The starting design was an antibody Fv, modelled with its heavy and light chains together covering several strands and adjoining loops of a DUF4926 domain-containing protein from Pseudomonas. All structures and outcomes described here came from computation, and none was measured at the bench.

Target, possibly one domain of the full protein: MALSKGDFIKLISADQAKIVLTDWINSREAAPGDIALVEEVYVGEDGQIVRLLCEYRPGFLEWRTVFYEAGLTYELLPSRADVTT

Starting design: VH: QVQLVQSGGEVKKPGASVKVSCKASGYDFTKYYMSWVRQAPGQGLEWMGWINPNSGETNYEQKFQGRVTMTTDTSTGTAYMELRSLTSDDTAVYYCARHIKQSPGIPKPLAMLVWGQGTTVTVSS VL: DIQLTQSPDSLAVSLGERATINCKSSQSLFDKKLAQNMLAWYQQKPGQPPKLLIYWASNRQSGVPDRFSGSGSGTDFTLTISSLQAEDVAVYYCQQTFSTTLTFGGGTKVDIK

Folding the sequences together gives this model.
């Protein structure tokens, strides 16, 4: 199913060819097991694009990467009220 | 930590050339476009061109075509900008700036996130 | 080339008041493939290199205070400082990233009234 703004996910796979950009100064590649919040969703000509706010440290969503959603497989997680952005 | 450190200021005579270096550290040098931007005293920012350190591909602003050469040395993580046939109009602070991480599917650089401290080049008789 | 025209050239704003800076592009900066307006905003304080504030017209860079916001689409863009602080005295530049040849606006100087 398509991701929506506010969804909380655990990445299973991330196709690095489907990255659009990463806006963090010490950026790293999104990887299996990463926890992320879907911060925004965009609909472009080549499909849905999602901006992910990702954990760098447990419980802290600190860095951003933007993907074509088709490049991601994930587990949809329940809300996490204790996560710091 | 991510850092761009530029070579020191230079004084040149008209007709000479200048080559400014920009030493990058703290990240994978080949994965990010690098731009050169200059700023004359009291003036705005002027984009000069970019280089893709992975491929060596360059794109220069039309005003600088034929006078500028941008190169990299990936073994040291250093970018270079050489400007030839200097005139007094070339007196400026010259910045290197690393772009946001590029996507292989986006064939152009995006915003400039990390900036060097600037190199003052003065061209006077 | 894409031309960017900023207005005003300068403004003076009382501390805690709103500052508004406009940037107009000679052509649309909306990229249909990405569904994004390809415009960035930079702050430059005296004697310092520029600092990225906003990319894609409205996306605030990490570490930038939330009093900075960007808006607009197509050809007309705005940077807003909702409550001006003393440390916000600077020159502000827009920049387009729609083309492979990048261009900056002419800059807007912001001072405290």
């Amino acid at each position: 199913m398509a991701l929506s703004k506010g969804d909380f996910i655990k990445l299973i796979s991330a196709d690095q060819a489907k990255i659009v950009l990463t806006d963090w100064i010490n950026s790293r590649e999104a990887a299996p097991g990463d926890i992320a919040l879907v911060e925004e969703v965009y609909v472009g000509e080549d499909g849905q694009i999602v901006r992910l706010l990702c954990e760098y440290r447990p419980g802290f969503l600190e860095w951003r990467t933007v993907f074509y959603e088709a490049g991601l497989t994930y587990e949809l997680l329940p809300s996490r009220a204790d996560v710091t952005t | 930590q991510v850092q761009l450190v530029q070579s020191g200021g230079e004084v040149k005579k008209p007709g000479a050339s200048v080559k400014v270096s920009c030493k990058a550290s703290g990240y994978d040098f080949t994965k990010y476009y690098m731009s050169w931007v200059r700023q004359a005293p009291g003036q705005g920012l002027e984009w000069m061109g970019w280089i893709n350190p992975n491929s060596g591909e360059t794109n220069y602003e039309q005003k600088f075509q034929g006078r500028v050469t941008m190169t990299t040395d990936t073994s040291t993580g250093t970018a270079y900008m050489e400007l030839r046939s200097l005139t007094s109009d070339d007196t400026a602070v010259y910045y290197c700036a690393r772009h946001i991480k590029q996507s292989p599917g986006i064939p152009k650089p995006l915003a400039m996130l990390v900036w060097g401290q600037g190199t003052t080049v003065t061209v006077s008789s | 080339d894409i031309q960017l025209t900023q207005s005003p050239d300068s403004l003076a704003v009382s501390l805690g008041e709103r500052a508004t800076i406009n940037c107009k592009s000679s052509q649309s900066l909306f990229d249909k493939k990405l569904a994004q307006n390809m415009l960035a905003w930079y702050q430059q304080k005296p004697g310092q290199p520029p600092k990225l504030l906003i990319y894609w017209a409205s996306n605030r860079q990490s570490g930038v205070p939330d009093r900075f916001s960007g808006s607009g689409s197509g050809t007309d863009f705005t940077l807003t400082i909702s409550s001006l602080q003393a440390e916000d005295v600077a020159v502000y530049y827009c920049q387009q990233t729609f083309s492979t040849t990048l261009t900056f606006g002419g800059g807007t100087k912001v001072d405290i009234k």

With each chain numbered sequentially, the centre of the site was target V20 and L21, a hydrophobic patch surrounded by heavy I100, I106 and L110 and light Y55 and W56. The heavy chain also covered target I25, S27 and E29, while the light chain reached target Y42, E45, D46, R51 and R64. Each new design was built on and compared with the best so far, the working design, and only improvements were carried forward.

The first design was heavy K101H+S103Y, in CDR-H3, where K101 had formed a salt bridge with target E29 and S103 a hydrogen bond to the backbone of target I19. The pair was predicted to be tolerated. H101 only grazed target V20 and L21, Y103 found no lasting partner, and heavy I100 and L113 lost their packing on target D23 and I25. These losses did not explain the unchanged outcome.

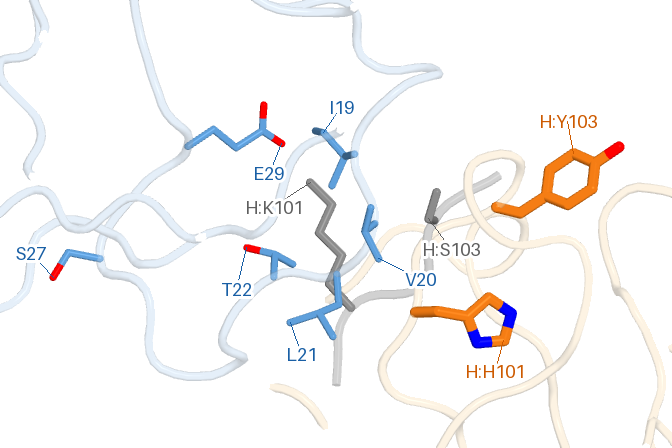
Heavy K101H+S103Y is shown near target I19, V20, L21 and E29, with old side chains gray, new ones orange and target residues blue. Only one of the repeated predictions is pictured each time, with dashes for its possible hydrogen bonds; a bond that most other predictions lack is treated as absent in the text.

Light K32Y+Q36L altered CDR-L1. K32 had rested against target E45, their backbones hydrogen-bonded, and Q36 had leaned on target Y42. The mutations were predicted to diminish binding. No reliable arrangement of the complex emerged, so the cause remained open.

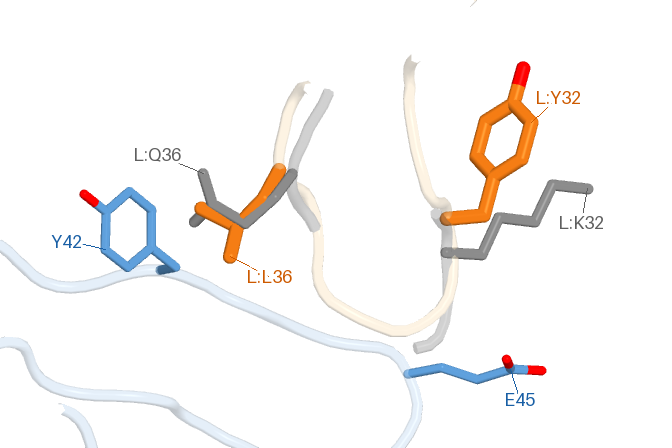
Light K32Y+Q36L is shown with target Y42 and E45.

Heavy I100L + light K32Y combined the same substitution beside target E45 with one at a CDR-H3 isoleucine that touched target L21 and D23. This was predicted to be damaging. The complex again could not be placed with confidence. Light Y32 was common to both setbacks, but was never tested alone.

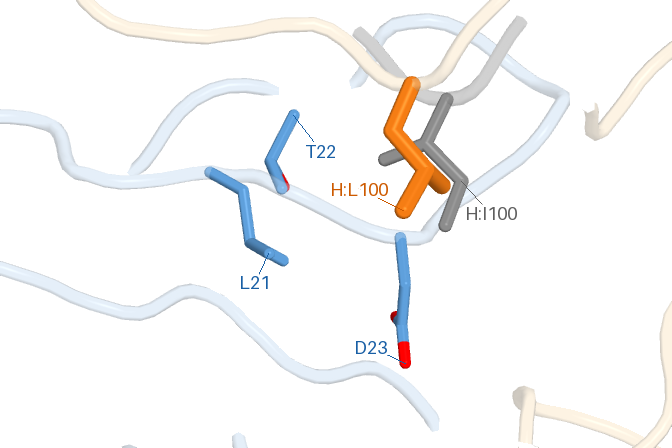
Heavy I100L is shown with target L21, T22 and D23.

Next came heavy L113V + light S62G. L113 in CDR-H3 had contacted target I25, and S62 in CDR-L2 had hydrogen-bonded to target R64. Predicted binding stayed about level. V113 still reached I25, G62 made no stable contact, and heavy V2, K31 and I100 let go of target I25, E29 and D23, respectively. The serine's bond therefore seemed dispensable.

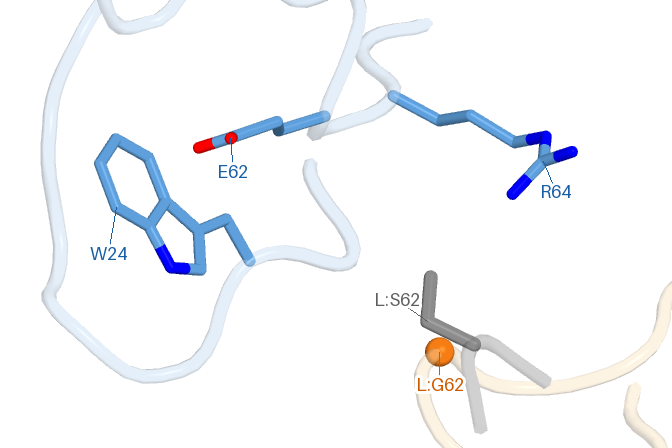
Light S62G is shown with target W24, E62 and R64.

Light L34F+S62D replaced that serine again, along with a CDR-L1 leucine that skimmed target V20, Y42, I49 and Y68. The design was predicted to be tolerated, without benefit. F34 settled against V20 and I49, but D62 only brushed target W24, E62 and R64. An acid might have paired with R64, though the nearby E62 may have discouraged it.

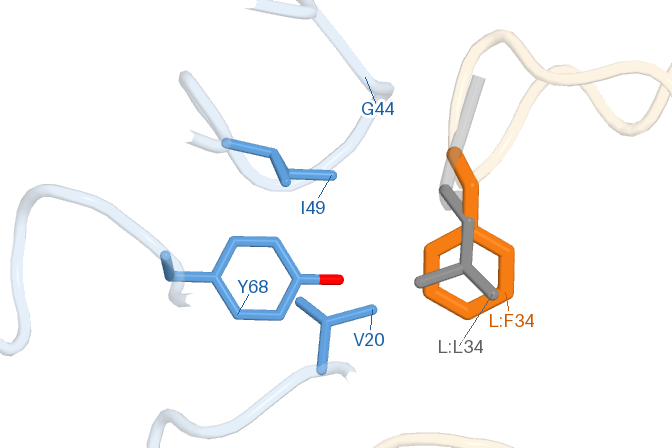
Light L34F is shown with target V20, G44, I49 and Y68.

Light K32F, on its own, changed the lysine lying against target E45. It made little difference to predicted binding. F32 kept the packing and the backbone hydrogen bond, which needs no particular side chain. Light R60 gained a backbone hydrogen bond to target R64, while heavy K31 and I100 lost target E29 and D23. Evidently the lysine's charge was not essential, and aromatic bulk alone could not explain the two Y32 designs.

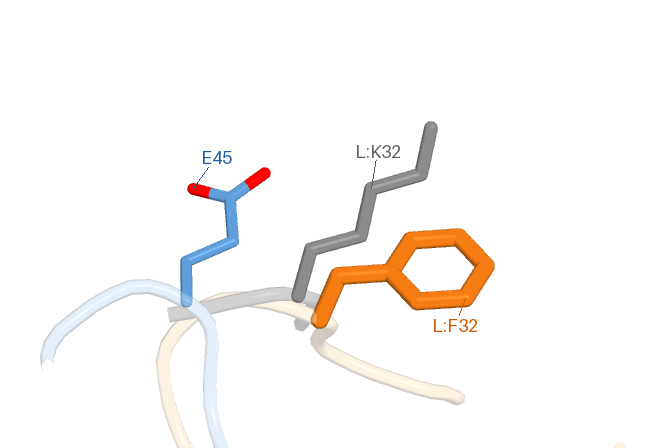
Light K32F is shown with target E45.

Heavy L110F enlarged a CDR-H3 residue that sat on target L21. The mutation was predicted to boost binding and entered the working design. F110 touched both V20 and L21 of the target, so its broad ring probably buried more of the central hydrophobic patch.

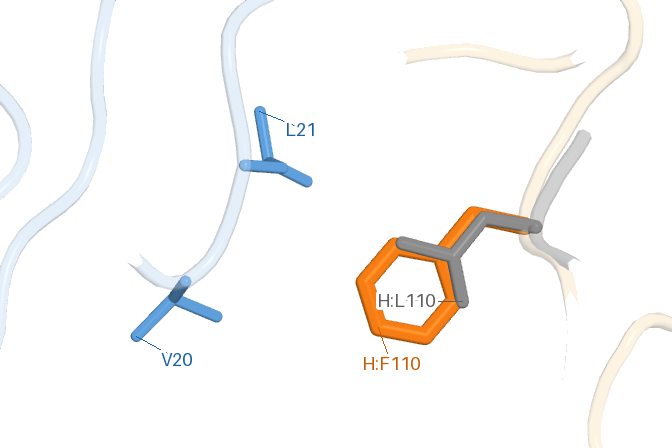
Heavy L110F is shown with target V20 and L21.

Heavy F110V + light A35Y then shrank that side chain over target V20 and L21 and enlarged a CDR-L1 alanine at the fringe of target Y42, V43 and G44. The combination was predicted to be severely damaging. Y35 lay against V43 and G44, and light N59 gained a hydrogen bond to Y42, but V110 reached only L21. Poorer coverage of V20 was a likely cost, although the tyrosine may also have contributed.

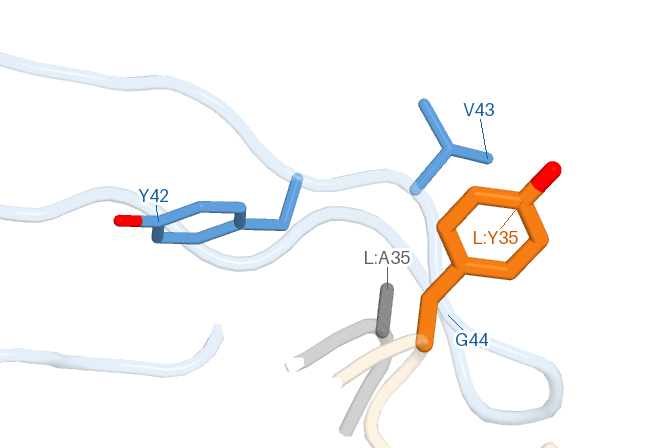
Light A35Y is shown with target Y42, V43 and G44.

Heavy K101R+S103T made two conservative changes. In the working design, K101 paired with target E29 and bonded to the backbone of T22, while S103 touched target I19 and bonded to the backbones of I19 and V20. Predicted binding diminished. Yet all those contacts survived, with added packing from R101 to T22 and a hydrogen bond from T103 to the backbone of target A17. The contacts offered no explanation.

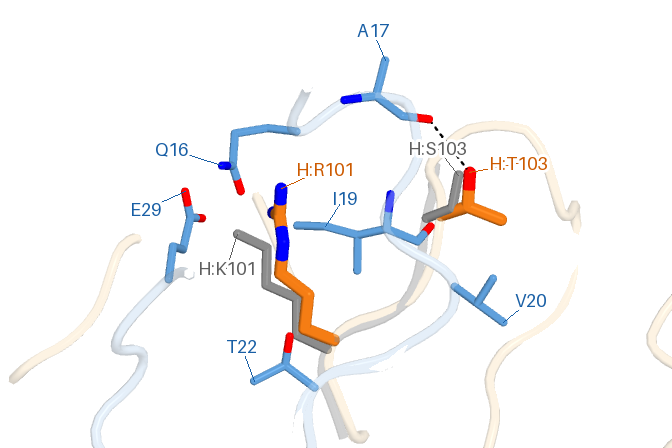
Heavy K101R+S103T is shown with target A17, I19, V20, T22 and E29.

Heavy S103G + light Q61I removed the serine side chain beside target I19 and replaced a CDR-L2 glutamine that bonded to the backbone of target D23. This was predicted to be highly advantageous, and both mutations joined the working design. G103 kept only the backbone bond to target V20, I61 scarcely reached D23, and light L34 now packed against V20. Glycine may have let the loop sit with less strain, but neither mutation was tested separately.

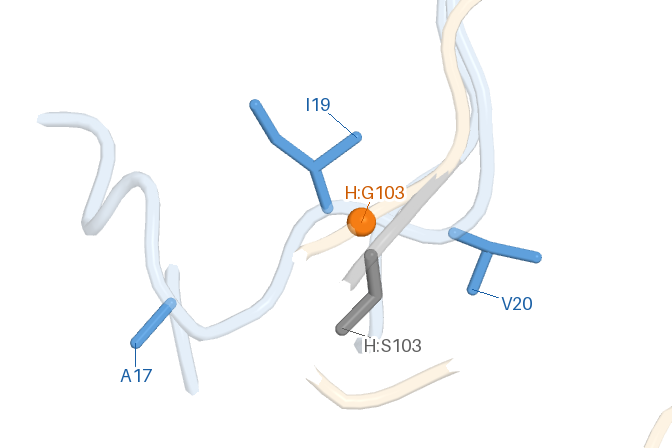
Heavy S103G is shown with target A17, I19 and V20.

Light Y55F+I61L changed that isoleucine near target D23 and a framework tyrosine that lay against target L21 and D23, hydrogen-bonding to the latter. The pair was predicted to diminish binding. F55 retained the packing but lost the bond, and L61 pressed against D23. Taking a hydroxyl partner from an aspartate while surrounding it with nonpolar groups was a plausible cause.

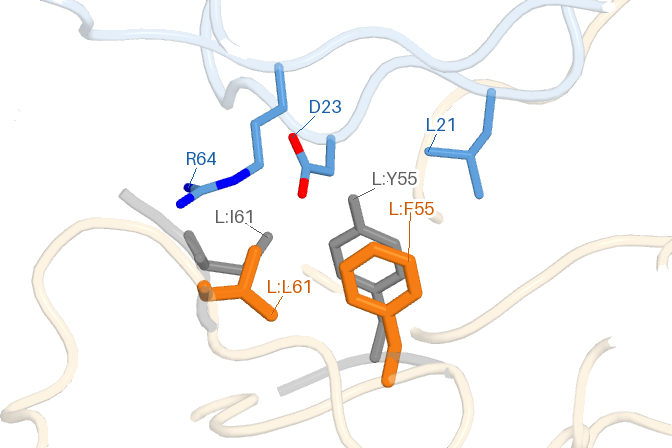
Light Y55F+I61L is shown with target L21, D23 and R64.

In heavy D28P+I100L, the CDR-H1 aspartate had lacked a steady partner, whereas I100 had spanned target L21 and D23. The predicted effect was damaging. P28 met target S27, but L100 no longer touched L21. Both designs containing I100L fared worse, hinting that isoleucine's branching fitted better, though each carried another mutation.

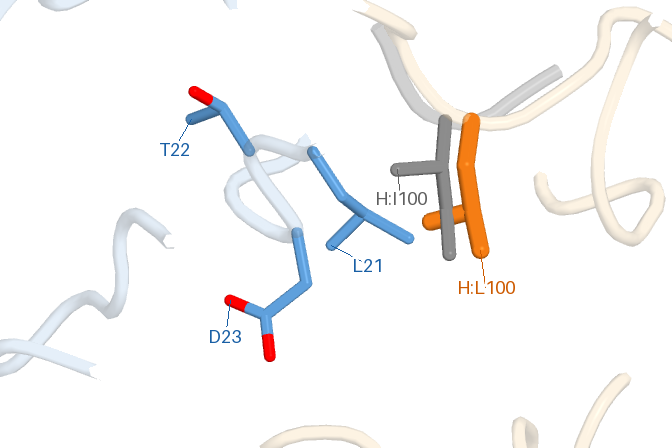
Heavy I100L is shown beside target L21, T22 and D23.

Light K33R+N59T followed. K33 in CDR-L1 had a backbone bond with target E45 and a salt bridge with D46, and N59 in CDR-L2 hydrogen-bonded to target R51. Together they were predicted to boost binding, and the working design took both. R33 kept the backbone bond without the salt bridge, and T59 still bonded to R51, so the contacts did not account for the gain.

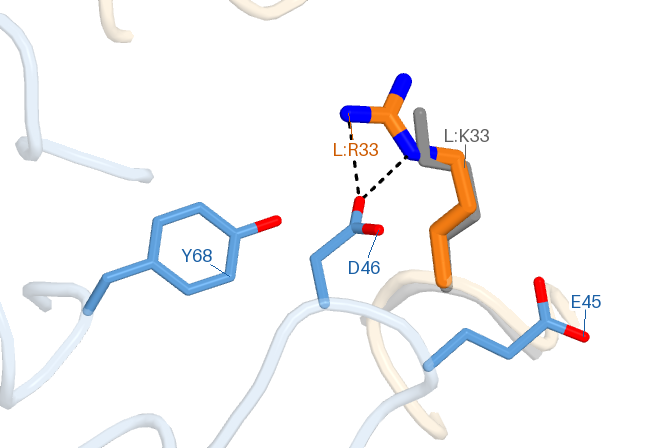
Light K33R is shown with target E45, D46 and Y68.

Heavy F110V + light A35S revisited the ring covering target V20 and L21 and the alanine grazing V43 and G44. This design was predicted to be damaging. S35 touched target Y42 and bonded to the backbone of V43, while V110 again lost V20. Two setbacks with different partners pointed toward the small valine as a cause.

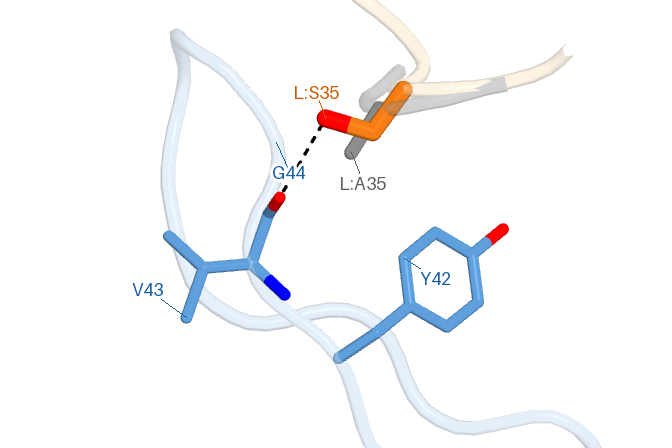
Light A35S is shown with target Y42, V43 and G44.

Light Y55D put an acid in place of the tyrosine contacting target L21 and D23. It was predicted to diminish binding sharply. D55 made no sustained contact, and new packing between light T59 and target R51 did not compensate. The likely causes were the loss of both ring and hydroxyl, and possibly repulsion from D23.

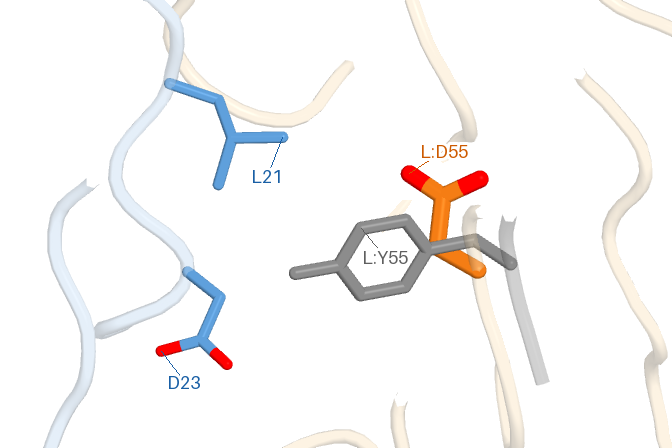
Light Y55D is shown with target L21 and D23.

The best design overall carried heavy S103G+L110F and light K33R+N59T+Q61I. It was predicted to bind far better than the start, with a confidently modelled interface.

Final design: VH: QVQLVQSGGEVKKPGASVKVSCKASGYDFTKYYMSWVRQAPGQGLEWMGWINPNSGETNYEQKFQGRVTMTTDTSTGTAYMELRSLTSDDTAVYYCARHIKQGPGIPKPFAMLVWGQGTTVTVSS VL: DIQLTQSPDSLAVSLGERATINCKSSQSLFDKRLAQNMLAWYQQKPGQPPKLLIYWASTRISGVPDRFSGSGSGTDFTLTISSLQAEDVAVYYCQQTFSTTLTFGGGTKVDIK

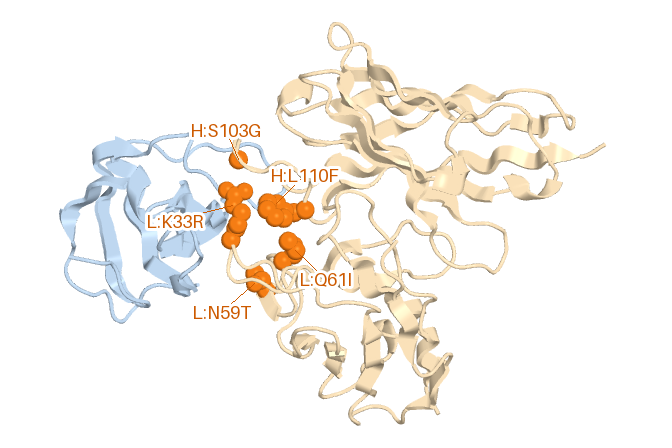
The whole final complex is shown with the target pale blue, the binder pale orange and side chains differing from the start as orange spheres.

The predictions favored, above all, good coverage of target V20 and L21: phenylalanine at heavy 110, probably isoleucine at heavy 100, and tyrosine at light 55, whose hydroxyl also served target D23. Heavy I106 and light W56 shared this patch but were never varied. Glycine at heavy 103 with isoleucine at light 61, and arginine at light 33 with threonine at light 59, were favored as pairs. Light 62 accepted glycine or aspartate, and light 32 accepted phenylalanine, although both designs with tyrosine there fared worse. The predictions argued against an acid at light 55, probably against a small side chain at heavy 110, and against trading central packing for extra contacts at the rim.